The target is a winged helix-turn-helix transcriptional regulator from Bacteroidales, possibly a single domain of the full protein.

Target sequence: MKQNEKMVELDIDTLGHYLDRALNVLIKRLNSVFKERGIDLQHAQFIILKVLYCRDGLSQRELAFQLGKDPAAVCRAVKYLENKGYVEQRPVNGTTNHVFLTERAKEIRPDIDGIADEITSLGLNGLDDEQIKNGIIFLTHIYHSAKP

The site was almost entirely helical. It included a hydrophobic stretch from Leu124 to Tyr143, interspersed with charged residues such as Asp129 and Lys133, along with Leu19, Leu23, Cys54, Asp117 and a loop containing Gly68 and Lys69.

Starting binder, a 94-residue minibinder: SSSSSSSSSALLSLILILFNYFKGKFEKVVEKLKSDSEVIEEAYEALKEKFGEEEAREYLRIFAENPRDADFELAIEFGPKALEILEVMLEVVQ

Folding the sequences together gives this model.
Amino acid sequence: MKQNEKMVELDIDTLGHYLDRALNVLIKRLNSVFKERGIDLQHAQFIILKVLYCRDGLSQRELAFQLGKDPAAVCRAVKYLENKGYVEQRPVNGTTNHVFLTERAKEIRPDIDGIADEITSLGLNGLDDEQIKNGIIFLTHIYHSAKP
Amino acid sequence: SSSSSSSSSALLSLILILFNYFKGKFEKVVEKLKSDSEVIEEAYEALKEKFGEEEAREYLRIFAENPRDADFELAIEFGPKALEILEVMLEVVQ
């Protein structure tokens, strides 16, 4: 077989696979909890709301930058949130649309935060503070090294 | 496998989940800063000693202006340094 070729390398593709799989398991559980509780959101909208709770009135470009997301993905998620009544878009300084939380989004925030805490507890159960800190350092190093 | 228009988004999502583990500690700091004005001065001096005057002002501004989301803002802006900031603050508040 093709021995040693696969073992010699910590292949970027293999690392990306494991990171993607880990996140997808957590996202799937997050989405399941939303559905179970009758909340009409998924991870893509959840993370936009989390940013807006911190700083309301960001443009879609600013949201994409903060989240490291493709602008098209942000556009789709913002449209979903707008159609569901969680955000509204308004031009600021001319033609640039900014995204603002509605009262519905503010009312659901405790549920959003609580579900985030549940997923954190589930995903990180059994790990200690040092392991979590080292995980943050590891992932952050990869994140910044890969940025242009 | 690389539905990967979101690879950097995937990494950031994982980082933020890990930071959420420390949310309770950030909340403890925020609560103490709100309830005790003398703690603010002690925090400033401790942060200044470790990071410098300009950084100390910035970190305290974040806790004061965005208390519910200081953890999120610090994590996004400063990455792992957010944990060093938290450690300094925890020593001050208790």
């Amino acid at each position: 077989m093709k021995q040693n070729e696969k073992m010699v390398e910590l292949d970027i593709d293999t690392l990306g696979h494991y990171l993607d799989r880990a996140l997808n398991v957590l996202i799937k559980r997050l989405n399941s909890v939303f559905k179970e509780r009758g909340i009409d959101l998924q991870h893509a909208q959840f993370i936009i709301l989390k940013v807006l709770y911190c700083r309301d009135g960001l443009s879609q470009r600013e949201l994409a930058f903060q989240l490291g997301k493709d602008p098209a993905a942000v556009c789709r998620a913002v449209k979903y949130l707008e159609n569901k009544g969680y955000v509204e878009q308004r031009p600021v300084n001319g033609t640039t649309n900014h995204v603002f939380l509605t009262e519905r989004a503010k009312e659901i925030r405790p549920d959003i935060d609580g579900i985030a805490d549940e997923i954190t507890s589930l995903g990180l159960n059994g790990l200690d503070d040092e392991q979590i800190k080292n995980g943050i350092i590891f992932l952050t190093h990869i994140y910044h090294s890969a940025k242009p | 496998s690389s539905s990967s228009s979101s690879s950097s988004s995937a990494l950031l999502s994982l980082i933020l989940i890990l930071f959420n583990y420390f949310k309770g500690k950030f909340e403890k700091v925020v609560e103490k800063l709100k309830s005790d004005s003398e703690v603010i001065e002690e925090a400033y001096e401790a942060l200044k000693e470790k990071f410098g005057e300009e950084e100390a002002r910035e970190y305290l501004r974040i806790f004061a202006e965005n208390p519910r989301d200081a953890d999120f803002e610090l994590a996004i802006e400063f990455g792992p340094k957010a944990l060093e900031i938290l450690e300094v603050m925890l020593e001050v508040v208790q």

The binder met the target mainly through helix 1, with further contacts from a loop and helices 4 and 5. Each step edited the best design so far, called the incumbent. All structures and effects on binding were computed from a model's assessment of the interface, and none was measured.

## Step 1: Positions 22 and 72

The F22W+F72V mutant looked like a large step backward for predicted binding. The binder's Phe22, in helix 1, had packed against target Asp129, Ile132, Lys133 and Ile136, while Phe72, in helix 4, lay on target Val51 and Cys54. The variant could not be placed reliably. Tryptophan may have crowded the first site, or valine may have underfilled the second, but the two effects could not be separated.

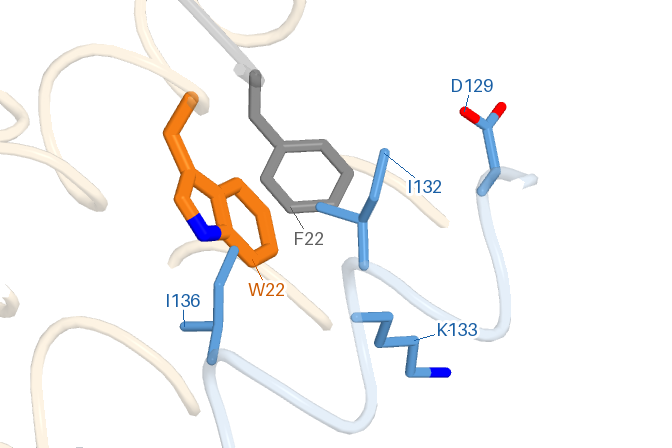
F22W near target Asp129, Ile132, Lys133 and Ile136, with the old side chain gray, the new one orange and target residues blue. These views use one predicted model apiece and draw its polar contacts as dashes; the description keeps to bonds found in a majority of the models.

## Step 2: Positions 11 and 14

Variant L11Q+L14P behaved as a severely compromised binder in the prediction. These helix 1 leucines had covered hydrophobic target residues, Leu11 meeting Ile142 and Tyr143, and Leu14 meeting Leu19 and Leu23. No trustworthy complex emerged. Glutamine brings a polar amide to a greasy surface, and proline interrupts a helix's backbone hydrogen bonds, so either could have been responsible.

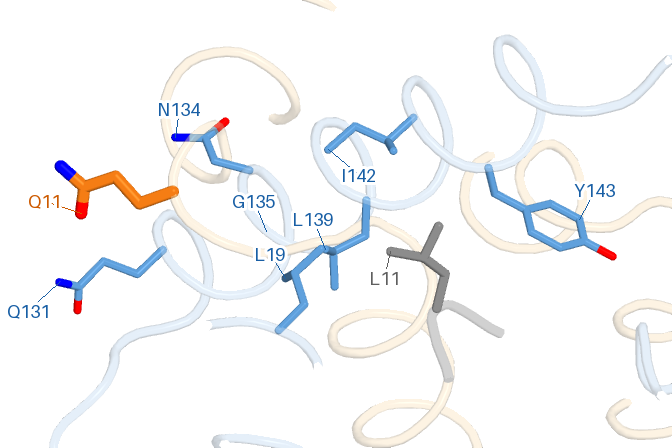
L11Q, laid onto the earlier design's pose, near target Leu19, Leu139, Ile142 and Tyr143.

## Step 3: Positions 9 and 72

The S9D+F72Y variant lost predicted affinity. The binder's Ser9, early in helix 1, had only grazed target Leu67, Gly68 and Lys69, whereas Asp9 formed a salt bridge with Lys69. Tyr72 hydrogen-bonded to target Lys50 and packed on Lys50 and Cys54, giving up the phenylalanine's contact with Val51. Elsewhere, binder Lys23 lost its salt bridge to target Asp117. The new polar contacts apparently did not repay what was lost.

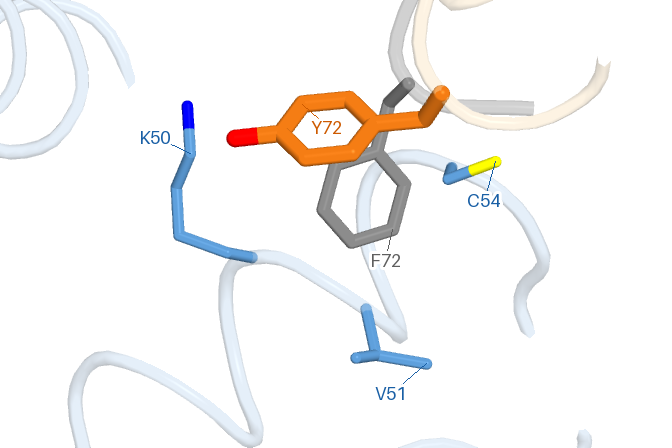
F72Y near target Lys50, Val51 and Cys54.

## Step 4: Position 21

By the model's account, Y21F was a major loss for binding. The binder's Tyr21, in helix 1, had packed against target Leu124, Asp129 and Ile132 and hydrogen-bonded to Asp129. With phenylalanine, the binder's placement became uncertain. Since this edit removed only the hydroxyl, it suggested that the hydrogen bond mattered and that an aromatic ring alone was insufficient beside the carboxylate.

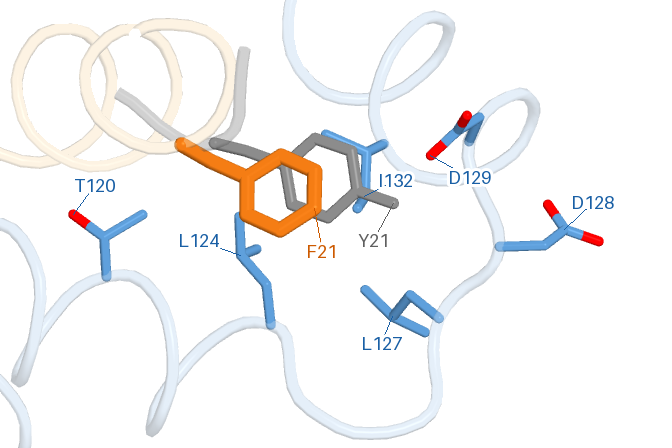
Y21F near target Leu124, Asp129 and Ile132.

## Step 5: Position 15

When I15M was introduced into the incumbent, predicted binding declined sharply. The binder's Ile15, midway along helix 1, had rested on target Leu139 and Thr140, and the methionine variant had no dependable pose. Both side chains are hydrophobic, so shape was the likelier issue: isoleucine is compact and branches next to the backbone, while methionine is longer and more flexible.

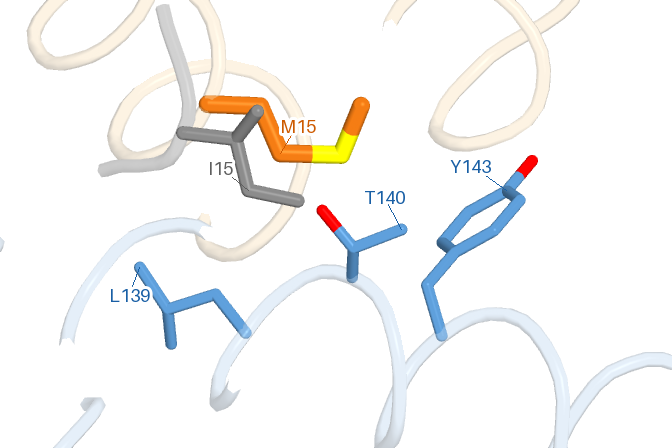
I15M near target Leu139, Thr140 and Tyr143.

## Step 6: Positions 15 and 20

Carrying I15L+N20D, the binder was predicted to be much weaker than the incumbent, and no convincing complex formed. Leucine shifted the branch point of the side chain facing target Leu139 and Thr140. The binder's Asn20, also in helix 1, had hydrogen-bonded to target Asp117, Thr120 and the backbone of Ala116. Aspartate cannot donate hydrogen bonds as the amide does, and it would put a negative charge beside Asp117. That was a plausible cause, although the leucine could also have contributed.

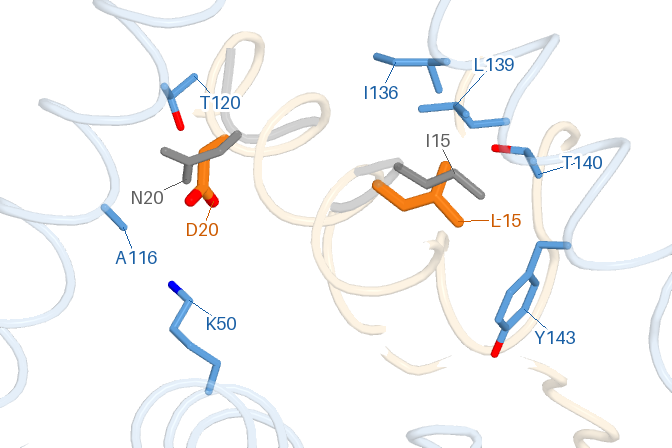
I15L and N20D near target Ala116, Thr120, Leu139 and Thr140.

## Step 7: Positions 12 and 68

The L12A+R68L mutant looked like a wash for predicted binding, and the incumbent stayed. In helix 1, Leu12 had packed on target Leu67, which alanine scarcely reached. The binder's loop residue Arg68 had lain against the like-charged target Arg109, while leucine found no stable partner. Binder Ile76 gained a backbone hydrogen bond to target His144, but Ser8 and Asn20 lost their packing on target Tyr143 and Thr120, respectively. Relief of repulsion may have offset the lost packing, or neither position may have mattered much.

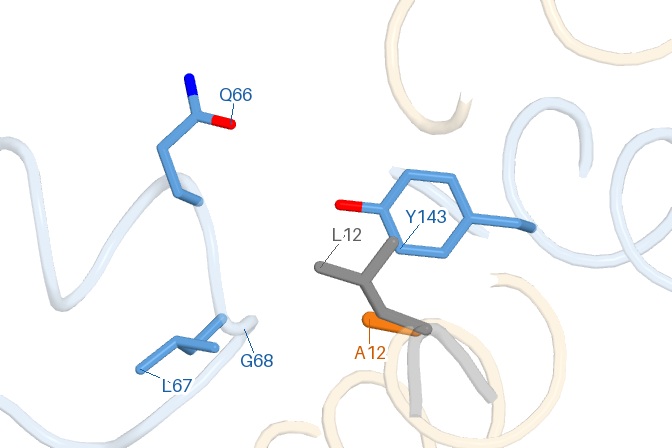
L12A near target Gln66, Leu67, Gly68 and Tyr143.

## Step 8: Positions 17 and 23

Variant I17V+K23F was modelled as a badly compromised binder, with no reliable position on the target. In helix 1, Ile17 had touched target Leu26, and Lys23 had paired with target Asp117. Valine shortened the hydrophobic side chain, and phenylalanine replaced a complementary charge with a nonpolar ring. The second change was chemically more drastic, but neither was tested alone.

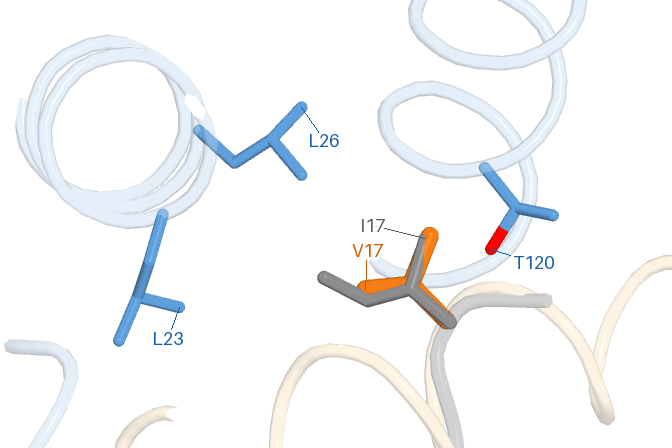
I17V near target Leu23, Leu26 and Thr120.

## Step 9: Positions 13 and 18

The S13A+L18F variant lost much of its predicted affinity. The binder's Ser13 had sat against target Leu23, and Leu18, farther along helix 1, had nestled among target Leu124, Ile132, Gly135 and Ile136. The model could not settle on a complex. A rigid phenyl ring may have been too large for the space around Leu18, though the loss of the serine hydroxyl could not be excluded as a cause.

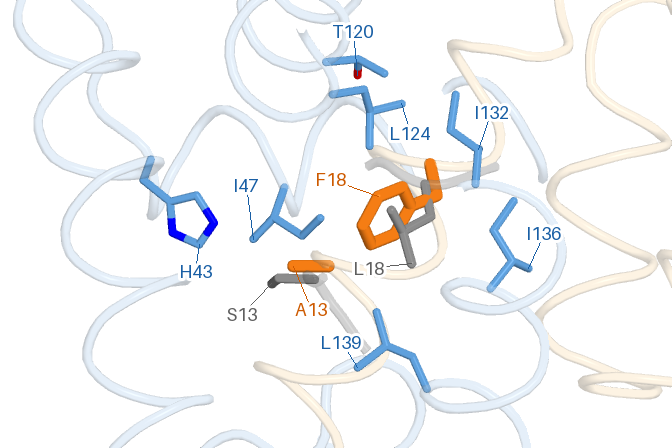
L18F and S13A near target His43, Ile47, Leu124, Ile132 and Ile136.

## Step 10: Positions 1 and 20

In the calculation, S1A+N20E was a heavy loss for binding, leaving the pose unresolved. Ser1, at the binder's N-terminus, had made no lasting target contact, so suspicion fell mainly on position 20. Glutamate was longer than Asn20 and, like aspartate in step 6, replaced a hydrogen-bond donor with an acid next to target Asp117. Both results fitted a need for the neutral amide, without isolating it.

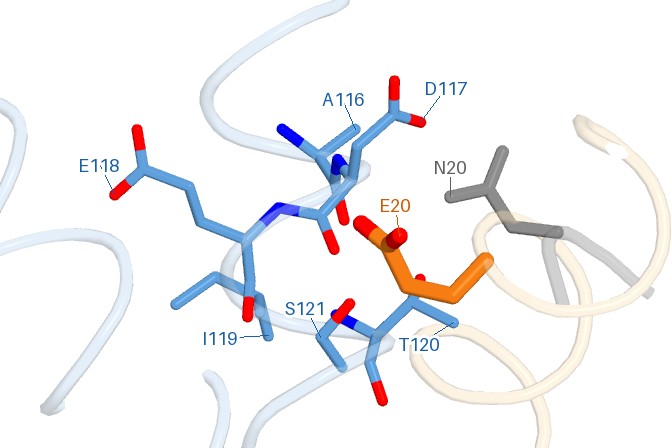
N20E, laid onto the earlier design's pose, near target Ala116, Asp117 and Thr120.

## Step 11: Position 22

When F22Y was introduced into the incumbent, computed binding fell steeply. The phenylalanine's packing against target Asp129, Ile132, Lys133 and Ile136 gave way to an uncertain placement of the whole binder. A single added hydroxyl was enough. Together with the tryptophan in step 1, this suggested that the site had little tolerance for a larger or more polar ring.

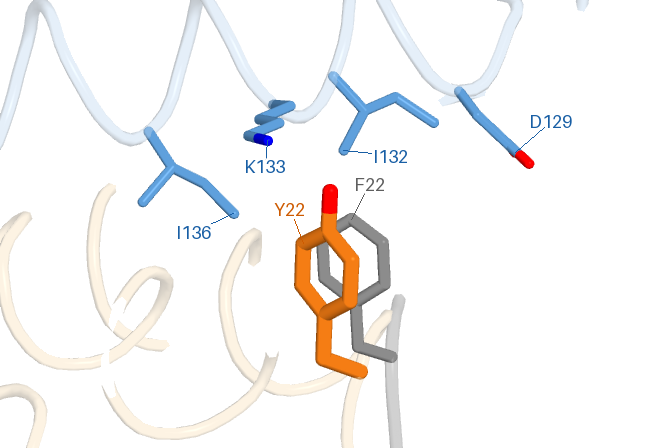
F22Y near target Asp129, Ile132, Lys133 and Ile136.

## Step 12: Position 6

Carrying S6L, the binder was predicted to be stronger than the incumbent. Ser6, in the loop leading into helix 1, had no consistent contact with the target, and leucine only brushed target Asp20. So light a touch did not explain the gain. Leucine may have added some hydrophobic cover or steadied the serine-rich N-terminus. The S6L design became the incumbent.

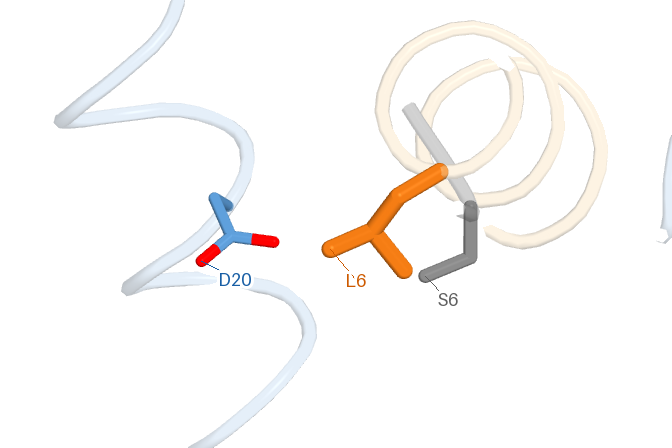
S6L near target Asp20.

## Step 13: Position 9

The S9N mutant looked like a serious setback for predicted binding. The binder's Ser9 had been only lightly in contact with target Leu67, Gly68 and Lys69, yet asparagine left the complex without a credible pose. The old contacts offered little explanation. The bulkier amide may have crowded the target loop or disturbed the start of helix 1.

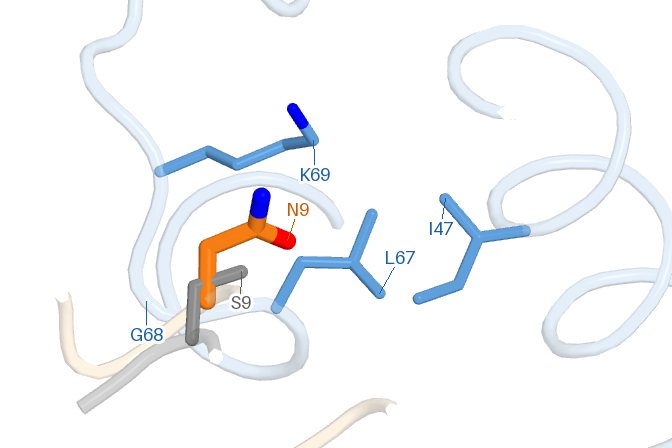
S9N near target Ile47, Leu67, Gly68 and Lys69.

## Step 14: Positions 11 and 18

Variant L11P+L18Y behaved as a greatly compromised binder in the model and could not be positioned with confidence. Proline replaced the leucine covering target Ile142 and Tyr143 and risked distorting helix 1. Tyrosine brought bulk and a hydroxyl to Leu18's place among target Leu124, Ile132, Gly135 and Ile136. Both positions had now fared poorly with different replacements, though always alongside another edit.

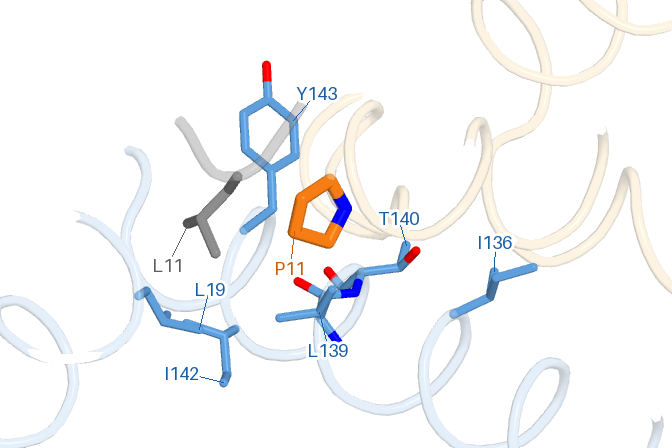
L11P, laid onto the earlier design's pose, near target Leu139, Ile142 and Tyr143.

## Step 15: Positions 9 and 22

The S9D+F22Y variant suffered a large drop in predicted affinity. Binder Asp9 again turned serine's glancing contact into a salt bridge with target Lys69. Tyr22 kept the packing on target Ile132 and Ile136, but traded packing on Asp129 and Lys133 for hydrogen bonds to their backbone. These contacts looked reasonable and did not account for the drop. F22Y had already fared badly alone, and the added salt bridge did not rescue it.

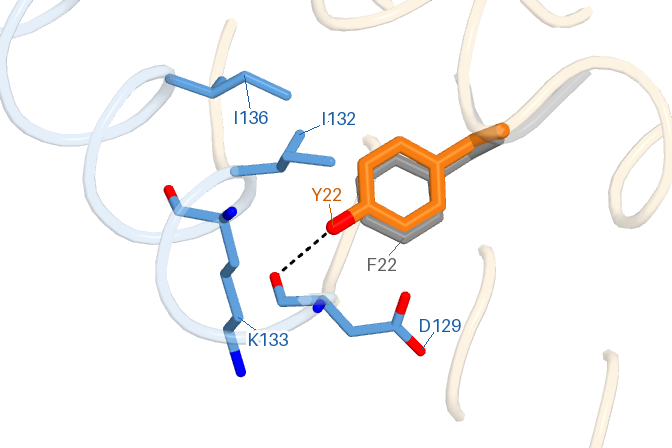
F22Y near target Asp129, Ile132, Lys133 and Ile136.

## Step 16: Positions 69 and 80

As modelled, D69K+P80Y was a loss for binding. The binder's loop residue Asp69 had formed a salt bridge with target Arg109. Lysine kept its packing on target Cys54 but lost the bridge and sat near the like-charged target Arg55. In helix 5, Pro80 had touched target Ile137 and Thr140, whereas tyrosine held only Ile137. Binder Ile15 also lost contact with Thr140, and binder Asn66 lost a hydrogen bond to the Cys54 backbone. Both the charge reversal and the poorer fit may have contributed.

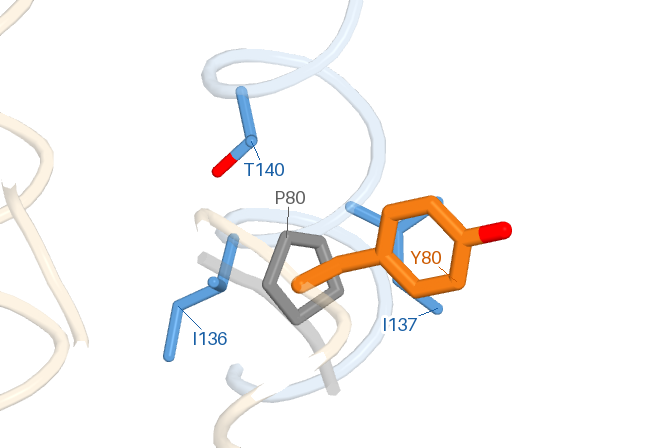
P80Y near target Ile136, Ile137 and Thr140.

## Step 17: Positions 8 and 21

When S8P+Y21H was introduced into the incumbent, predicted binding improved. Binder Pro8 packed on target Tyr143 as serine had. Proline is often well tolerated at the start of a helix, and it may have stiffened this end of helix 1. His21 kept the packing on target Leu124 and Ile132 and a hydrogen bond to Asp129, while giving up tyrosine's packing on Asp129 and its bond to that residue's backbone.

Unlike phenylalanine in step 4, histidine could still donate a hydrogen bond, which may be why it was accepted. Neither edit could be credited alone, and both joined S6L in the new incumbent.

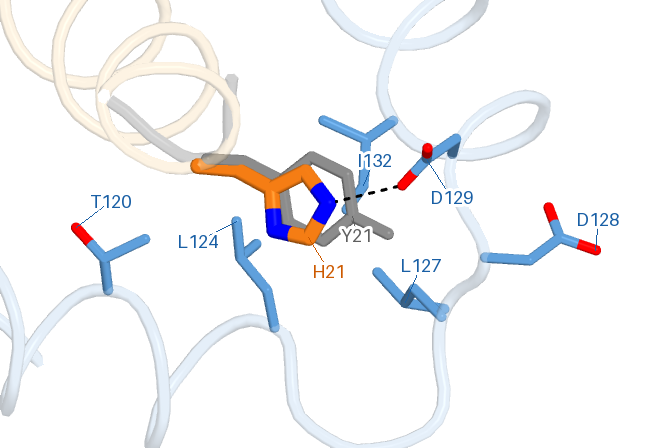
Y21H near target Leu124, Asp129 and Ile132.

## Step 18: Positions 9 and 83

Carrying S9A+L83V, the binder was expected to be far weaker than the incumbent. Binder Ser9 had by now packed on target Gly68, while alanine instead touched Leu67 and Lys69 and made a backbone-to-backbone hydrogen bond with Leu67. In helix 5, Val83 added target Ile136 and Ile137 to leucine's contact with Lys133.

Binder Leu12 moved from target Leu67 to Ile47, Pro8 reached target Gly68, and Ser13 hydrogen-bonded to target His43. These changes suggested that helix 1 had shifted, but they did not explain the size of the loss.

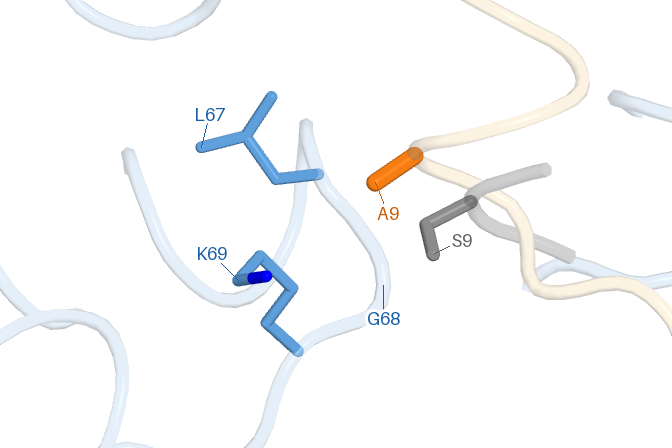
S9A near target Leu67, Gly68 and Lys69.

## The resulting design

The best design overall came from step 17 and carried S6L+S8P+Y21H. Its predicted binding was far better than that of the starting design, and its interface was modelled with confidence. Binder Leu6 now packed on target Gly16, Leu19 and Asp20.

Final sequence: SSSSSLSPSALLSLILILFNHFKGKFEKVVEKLKSDSEVIEEAYEALKEKFGEEEAREYLRIFAENPRDADFELAIEFGPKALEILEVMLEVVQ

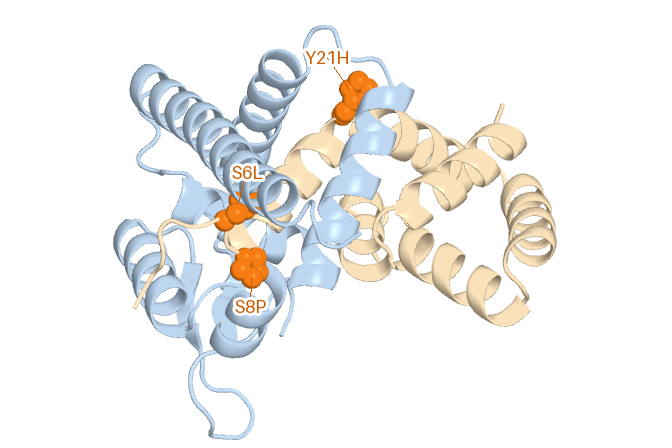
The whole final complex, with the target pale blue, the binder pale orange and side chains that differ from the start as orange spheres.

## What the target wants

The predictions favored a closely fitted hydrophobic face on binder helix 1: Leu11, Leu14, Ile15, Leu18 and Phe22 against target Leu19, Leu23 and the stretch from Leu124 to Tyr143. The evidence was most direct for Ile15 and Phe22, where even conservative single edits were costly. The leucines on this face were changed only in paired edits.

Beside that face, the models preferred a hydrogen-bonding ring, histidine or tyrosine, at binder position 21 for target Asp129, and a neutral amide at position 20 near Asp117 and Thr120. The best design also retained salt bridges from binder Lys23 to target Asp117 and from binder Asp69 to target Arg109, with Phe72 and Pro80 supplying outer packing.

Near the binder's N-terminus, the predictions favored leucine at position 6, accepted proline at 8 alongside His21, and preferred serine at 9 to every alternative tried. They argued against prolines deeper in helix 1, larger rings at 18 or 22, acids at 20, and trading established packing for extra polar contacts.